Designing a minibinder against a DUF3293 protein from Elstera

A tryptophan on a target helix, beside a patch of largely nonpolar strands, was the most distinctive residue of this site. The target was a DUF3293 domain-containing protein from Elstera, possibly a single domain of it, and the binder was a helical miniprotein of 82 residues. All structures and binding outcomes here were computed, and none was measured in an assay.

Target sequence: MLPPLPDPLRDAWSATRYMFAARGALYEARVGQISPAISRFLTEQSVEAGVFLSAFNPGLPAPGDAMTEMYPQLTPTENAARLEMLWGELGQRGGRWFPHVGLPDDPAWPPEEGAFILEDANTDILGLARHLRQRAYTRIVRNQPAILELVPLAQE

Starting binder: DIDKIFEEVYEKFEEEIDKSDNPEEVILDFLEILHQLLKKLDDDDDDDDDDDRVKLRLFYLQFLRYALELFGSDFAKRFLRR

A model of the two together, with the target as the first chain:
């Protein structure tokens, strides 16, 4: 059973600018707000939704590591390796995705890098987030406020 | 307007890629220029404009993604670990 999301993390992730770049244009979203620019982009791409997924700093412990604290702070080198892993996985799976940076309003929280991933019929966001051991990601549904979604435990 | 500048630079980049017999060289030139600009911003220690630094980083990552798609992960790995 996962413990509840700590308030400081929920606050930081909810007070973050989620940005991606496509064809030289920059796009931005915030949890709880509608982004008209991203909604138009999704419409142009013929999809209903996309997801901001960080590669940095996993929230979940490694499998079999019952005594490891959640939310380890990784070094810049470790986080760069995780970005390489995410982008490599996305390249192998195909589909459409774009580079992403999340910038928290509170400077005590450093920026994180990842991908904005379009949800096509074969896109498995939940599986990818679990593979990266991320606790949450931010979903943009066309013309709806952005939502911070928690990743549930995988069950047999 | 930095957002407009990025759009114009990207359009020029796509034109240069389409025209080039050696698109790897075009991408390497752009990545190196952007990498040096990012290093200069990091060294400047200016607290006033974290927004421009993040936007430039995101713009740089866009070219890195392009390189990954054109030339595969071995090419792009040289820049992701920097």
């Amino acid at each position: 059973m996962l413990p509840p999301l700590p308030d400081p993390l929920r606050d930081a992730w909810s007070a973050t600018r989620y940005m991606f770049a496509a064809r030289g244009a920059l796009y931005e979203a915030r949890v709880g707000q509608i982004s008209p620019a991203i909604s138009r982009f999704l419409t142009e791409q013929s999809v209903e939704a996309g997801v901001f997924l960080s590669a940095f700093n996993p929230g979940l412990p490694a499998p079999g590591d019952a005594m490891t604290e959640m939310y380890p702070q990784l070094t810049p080198t470790e986080n760069a390796a995780r970005l390489e892993m995410l982008w490599g996985e996305l390249g192998q799976r195909g589909g459409r995705w774009f580079p992403h940076v999340g910038l928290p309003d509170d400077p005590a929280w450093p920026p994180e890098e990842g991908a904005f991933i379009l949800e096509d019929a074969n896109t498995d966001i939940l599986g990818l987030a679990r593979h990266l051991r991320q606790r949450a990601y931010t979903r943009i549904v066309r013309n709806q406020p952005a939502i911070l979604e928690l990743v549930p435990l995988a069950q047999e | 307007d930095i957002d407009k500048i990025f759009e114009e630079v990207y359009e020029k980049f796509e034109e240069e890629i389409d025209k080039s017999d050696n698109p790897e060289e075009v991408i390497l030139d752009f990545l190196e220029i952007l990498h040096q600009l990012l290093k200069k911003l990091d060294d400047d220690d200016d607290d006033d404009d974290d927004d421009d630094r993040v936007k430039l980083r995101l713009f740089y990552l866009q070219f890195l993604r392009y390189a990954l798609e054109l030339f595969g992960s071995d090419f792009a790995k040289r820049f992701l670990r920097r």

The binder's third helix lay across the target's strands and that tryptophan, Trp87. Its first helix reached the target loop at Arg23 and Gly24, and its fourth met the target helix around Glu84. Each trial mutated the binder and was compared with the baseline, the best design up to that point.

Trial 1 combined p.Tyr10Met and p.Gln62Asn. Tyr10, in the first helix, had rested on target Arg23 and Gly24, while Gln62, in the third, hydrogen-bonded to their backbone. The variant was predicted to bind more weakly and was dropped. Met10 made no steady contact, and the shorter Asn62 touched target Ala21 and Pro99 without those bonds, so the hold on the loop probably loosened.

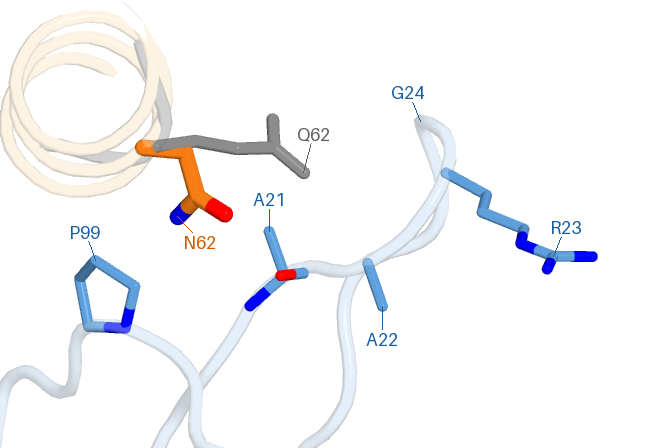
The p.Gln62Asn mutation near target Ala21, Arg23, Gly24 and Pro99, with the old side chain gray, the new one orange and target residues blue. Here and below, any dashes link polar atoms that lie close in one sampled model; a bond that most other predictions lack is treated as absent in the text.

Trial 2 introduced p.Asp50Arg and p.Asp51Glu in the third helix. Asp50 had no steady partner, and Asp51 formed a salt bridge with target Arg17. Predicted binding was tighter, and this became the baseline. Arg50 lay against target Leu103 and Pro107 and hydrogen-bonded to the backbone of Pro104 and Trp109, while Glu51 kept the bridge and added packing on Arg17. Longer reach plausibly helped at either position.

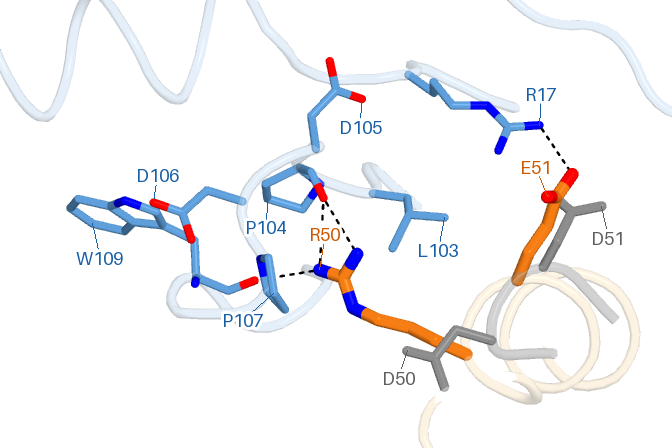
The p.Asp50Arg and p.Asp51Glu mutations among target Arg17, Leu103, Pro104, Pro107 and Trp109.

Trial 3 paired p.Asp3Met with p.Arg57Lys. Asp3 had only grazed target Gly24 and Leu26, whereas Arg57 made a salt bridge to target Glu113. The pair was predicted to bind far more weakly and was discarded. Met3 reached Leu26 and Lys57 kept the bridge, although binder Phe6 lost Leu26 and binder Glu14 lost its bridge to target Arg23. These shifts did not readily explain so large a drop.

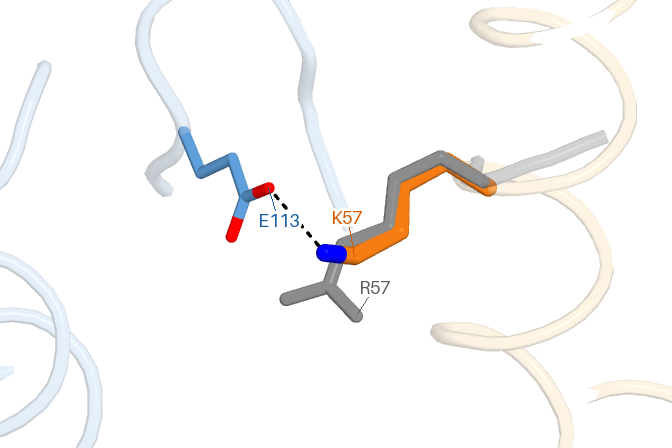
The p.Arg57Lys mutation beside target Glu113.

In trial 4, p.Arg50Thr accompanied p.Leu58Glu. Arg50 had held the target loop beyond Leu103, and Leu58, in the middle of the third helix, nestled among target Met19, Phe20, Ala21, Leu26, Pro99, His100 and Val101. Binding was predicted to be far weaker, and the baseline stood. No reliable pose emerged. Burying a carboxylate in that greasy patch would be costly, though losing the arginine may have contributed.

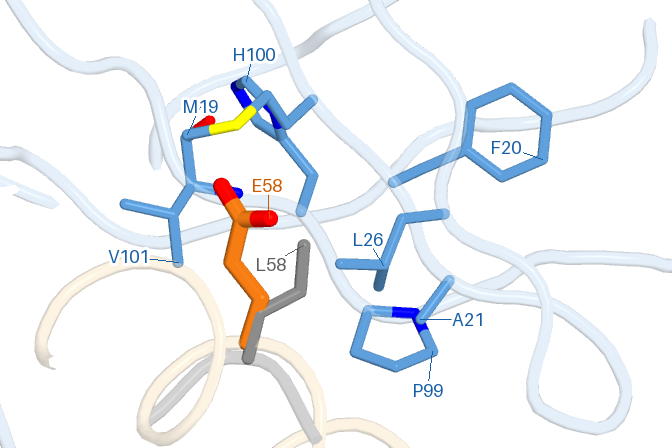
The p.Leu58Glu variant laid onto the earlier pose, near target Met19, Leu26, Pro99 and Val101.

Trial 5 tested p.Glu7Lys and p.Leu68Phe. Glu7 had brushed target Gly24 and Ala25, and Leu68, late in the third helix, touched target Trp97. Predicted binding was about the same, so neither was kept. Lys7 hydrogen-bonded to the backbone of target Arg23, and Phe68 shifted to Trp87 and Gly88. Binder Glu14 and Lys77 lost their salt bridges, perhaps offsetting any gain.

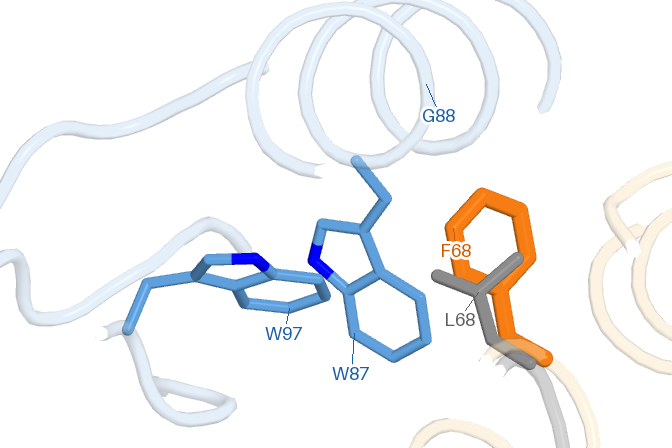
The p.Leu68Phe mutation near target Trp87, Gly88 and Trp97.

Trial 6 brought p.Leu80His and p.Arg81Lys to the end of the binder. Leu80 had packed against target Leu83, Glu84 and Trp87, and Arg81 formed a salt bridge with Glu84. This variant, predicted to bind more weakly, was set aside. Neither new residue held a steady contact, and binder Lys77 also lost Glu84, suggesting that the fourth helix had let go.

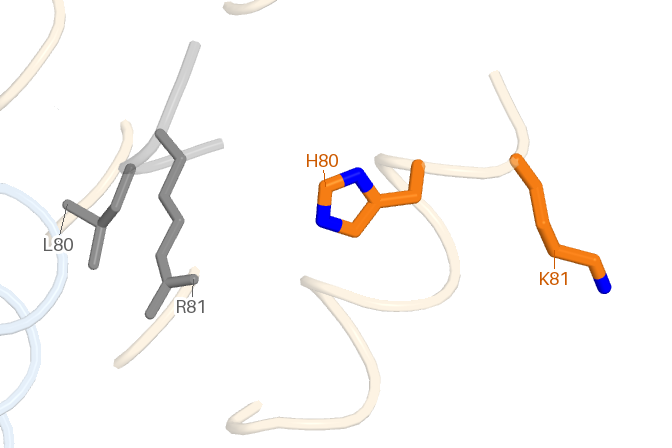
The p.Leu80His and p.Arg81Lys mutations, with the old binder laid onto the new pose and no target residue near enough to draw.

Trial 7 combined p.Arg65Ala with p.Leu80Ile. Arg65, in the third helix, had lain on target Trp87, Trp97 and Pro99 and hydrogen-bonded to the Trp97 backbone, while Leu80 sat on the target helix. The prediction hardly moved, and the baseline stayed. Ala65 still touched both tryptophans, and Ile80 met target Ala80 and Glu84. The arginine's hydrogen bond appeared dispensable.

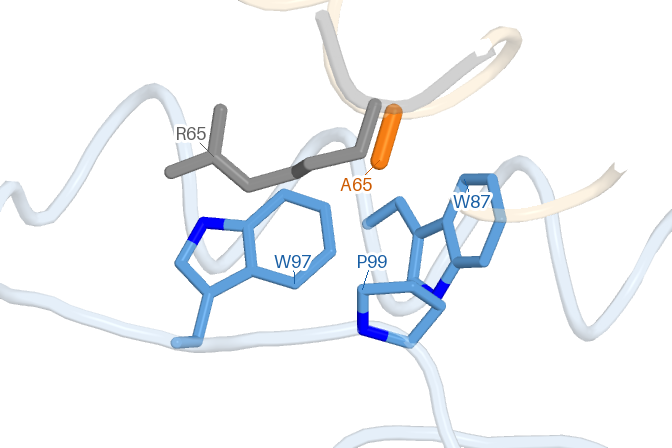
The p.Arg65Ala mutation against target Trp87, Trp97 and Pro99.

Trial 8 made p.Tyr10Gln and p.Leu64Glu, replacing side chains that touched the target's Arg23 loop and Trp87, respectively. With predicted binding essentially unchanged, neither was retained. Gln10 kept the loop contacts and added a hydrogen bond to the Gly24 backbone, and Glu64 still lay on Trp87. Position 64 was presumably exposed enough to accept a charge.

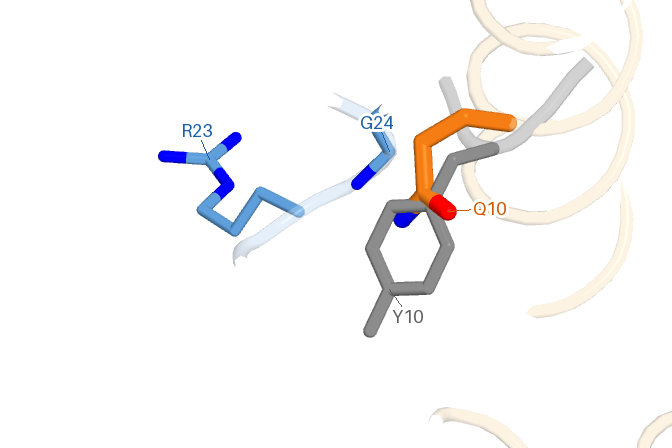
The p.Tyr10Gln mutation beside target Arg23 and Gly24.

Trial 9 joined p.Gln62Ala to p.Arg65Ala, removing the side chains that hydrogen-bonded to the target backbone at Arg23, Gly24 and Trp97. The variant was predicted to bind about as well as the baseline, which remained. Ala62 only skimmed target Ala21 and Pro99, while Ala65 preserved its packing. The loss in trial 1 therefore probably reflected Met10 or the asparagine itself more than the missing glutamine bonds.

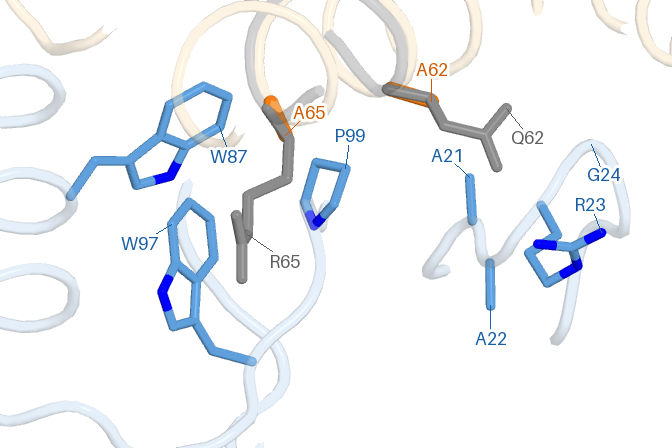
The p.Gln62Ala and p.Arg65Ala mutations near target Ala21, Arg23, Gly24, Trp87, Trp97 and Pro99.

Trial 10 introduced p.Tyr10Trp and p.Leu68Met, where Tyr10 had covered target Arg23 and Gly24 and Leu68 had touched target Trp97. The design was predicted to bind more tightly and became the baseline. Trp10 spread a larger ring over the same loop, and Met68 reached both Trp87 and Trp97, as might suit a flexible side chain. Either could have supplied the gain, which came despite binder Lys77 losing its salt bridge.

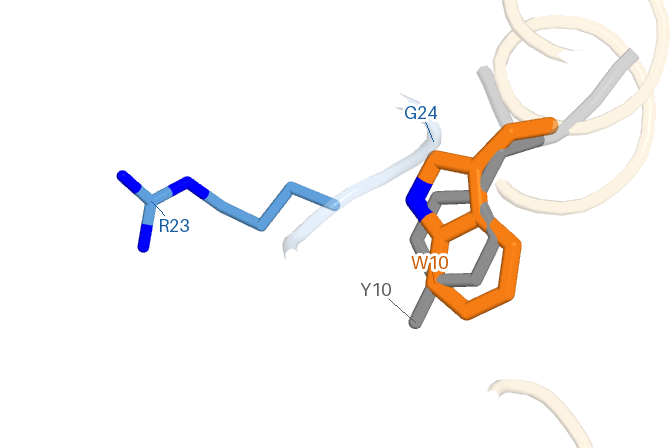
The p.Tyr10Trp mutation over target Arg23 and Gly24.

Trial 11 paired p.Glu7His with p.Leu61Ile. Glu7 had scarcely met the target, but Leu61, in the third helix, sat among target Trp87, Pro99 and Glu113. Predicted binding was much weaker, and the pair was rejected. His7 remained peripheral, Ile61 lost Glu113, and binder Leu58 and Arg65 lost target Ala21 and Trp87, respectively. Isoleucine's branch close to the backbone may have unseated the helix.

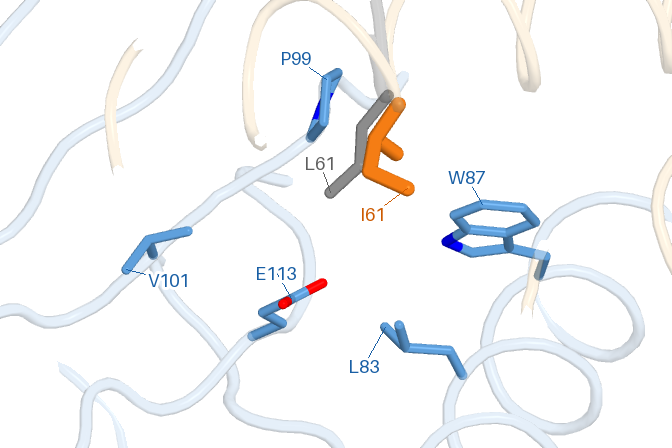
The p.Leu61Ile mutation among target Leu83, Trp87, Pro99, Val101 and Glu113.

Trial 12 combined p.Trp10Phe, at the contact with target Arg23 and Gly24, and p.Leu58Glu, at the nonpolar strand patch. The variant was predicted to bind far more weakly and was not kept. Again no pose could be trusted. Glu58 was shared with trial 4, making a buried charge the likeliest cause.

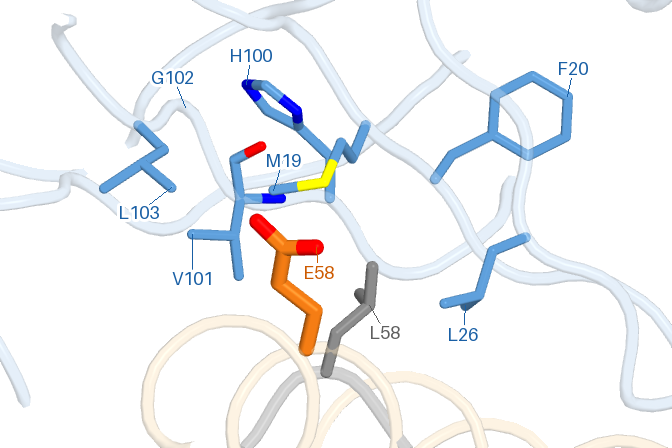
The p.Leu58Glu variant superposed on the earlier pose, near target Met19, Phe20, Leu26, Val101 and Leu103.

Trial 13 tested p.Glu7Phe and p.Arg50Lys. Glu7 lay at the fringe, while Arg50 hydrogen-bonded to the backbone of target Pro104 and Trp109. No real change in binding was predicted, and the baseline held. Phe7 settled on target Gly24, and Lys50 touched target Leu103 and Pro111 without the hydrogen bonds. A long basic side chain seemed sufficient, unless Phe7 masked a loss.

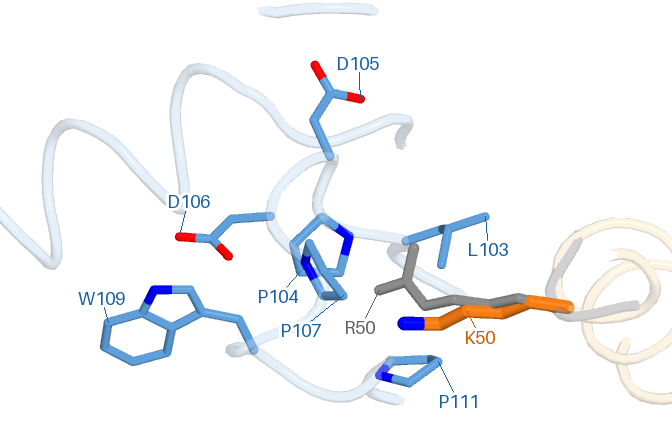
The p.Arg50Lys mutation near target Leu103, Pro104, Pro107, Trp109 and Pro111.

Trial 14 made p.Val54Leu and p.Leu58Ile. Val54 had touched target Val101, Leu103 and Pro111, one helical turn from Leu58 on the strand patch. A large weakening of binding was predicted, so both were dropped. Leu54 lost Val101, Ile58 lost target Leu26, and binder Arg50 lost its bond to target Trp109. Both replacements were nonpolar, which pointed to a mismatch of shape at one or both positions.

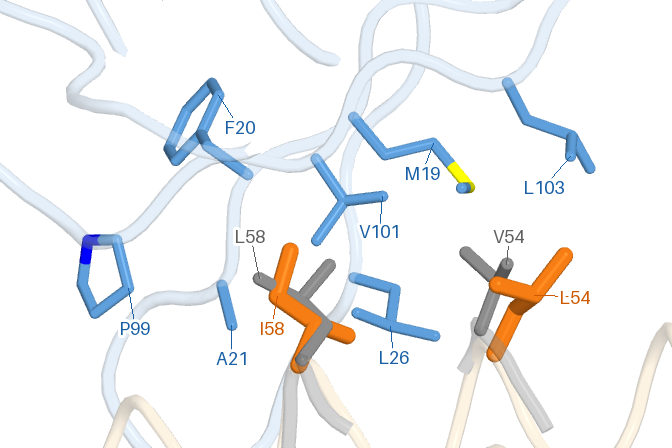
The p.Val54Leu and p.Leu58Ile mutations over target Met19, Leu26, Pro99, Val101 and Leu103.

Trial 15 combined p.His35Lys and p.Met68Tyr. His35, in the second helix, had no steady target contact, while Met68 touched target Trp87 and Trp97. The variant was predicted to bind more weakly and was discarded. Lys35 found no partner, and Tyr68 only grazed target Trp87, Gly88 and Gly91. Since phenylalanine had also left Trp97, a rigid ring probably fitted poorly between the tryptophans.

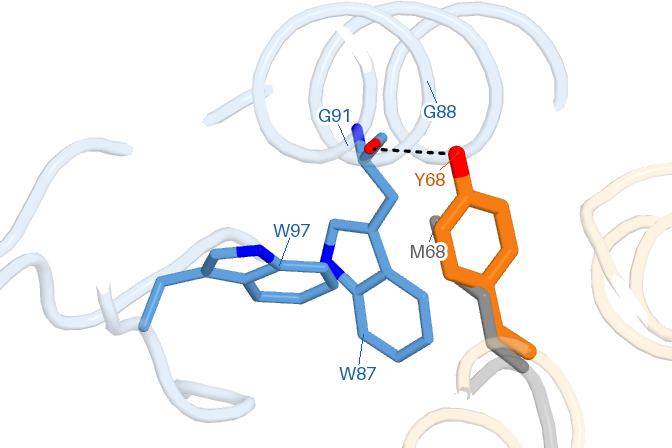
The p.Met68Tyr mutation near target Trp87, Gly88, Gly91 and Trp97.

Trial 16 paired p.Gln62Ala with p.Ser73Met. Gln62 had hydrogen-bonded to the target backbone from Ala22 to Gly24, and Ser73, in the fourth helix, had no steady contact. Tighter binding was predicted, and both entered the baseline. Ala62 made little contact, but Met73 packed against target Glu84, Trp87 and Gly88. Given trial 9, this new packing was the likelier source of the gain, though it was never tested alone.

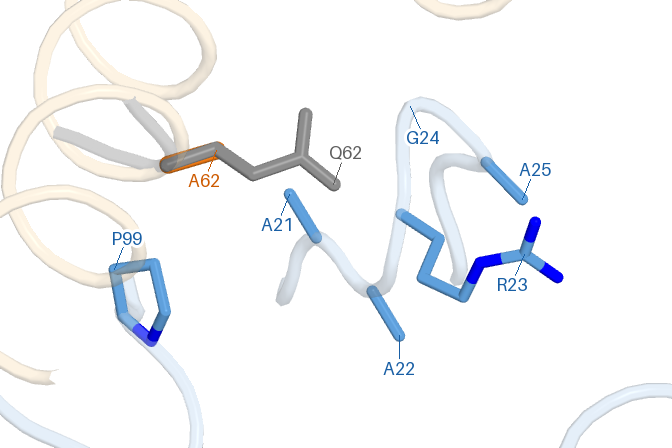
The p.Gln62Ala mutation near target Ala21 to Ala25 and Pro99.

Trial 17 introduced p.Val54Ala and p.Leu80Ile. Val54 had touched target Val101, Leu103 and Pro111, and Leu80 target Leu83, Glu84 and Trp87. Predicted binding stayed level, and neither was adopted. Ala54 retained only Leu103, while Ile80 exchanged Trp87 for target Ala80. Both positions apparently had some latitude in nonpolar packing.

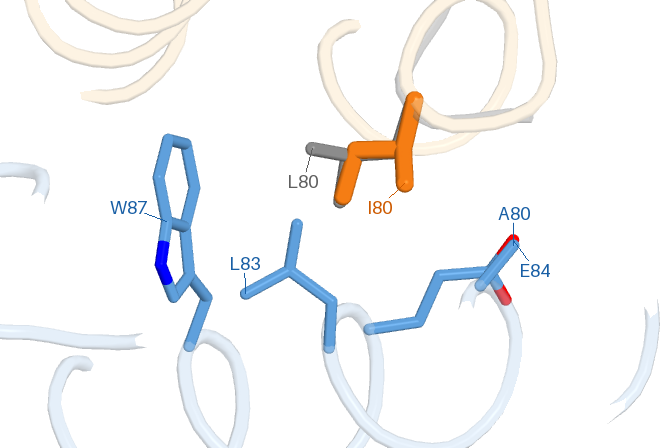
The p.Leu80Ile mutation against target Ala80, Leu83, Glu84 and Trp87.

The best design came from trial 16 and carried p.Tyr10Trp, p.Asp50Arg, p.Asp51Glu, p.Gln62Ala, p.Leu68Met and p.Ser73Met. It was predicted to bind far more tightly than the starting binder, with a confidently modelled interface.

Final binder: DIDKIFEEVWEKFEEEIDKSDNPEEVILDFLEILHQLLKKLDDDDDDDDREDRVKLRLFYLAFLRYAMELFGMDFAKRFLRR

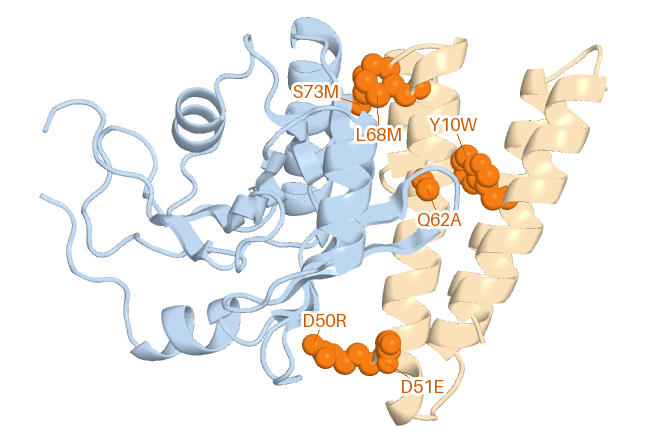
The final complex, with the target pale blue, the binder pale orange and side chains that differ from the start as orange spheres.

The predictions favored a nonpolar core, with binder Leu58 on the target's strands, Leu61 between target Trp87 and Pro99, and a small side chain at 54. Around Trp87 they favored methionines at binder positions 68 and 73 and an aliphatic residue at 80. At the rim they favored binder Trp10 on the Arg23 loop, a long basic residue at 50, and salt bridges from binder Glu51, Arg57 and Arg81 to target Arg17, Glu113 and Glu84, respectively. Binder positions 62 and 65 tolerated alanine. With the caveat that mutations always came in pairs, the predictions argued against a charge at 58, isoleucine at 58 or 61, extra bulk at 54, lysine at 57, tyrosine at 68, and changes that detach the binder's tail from target Glu84.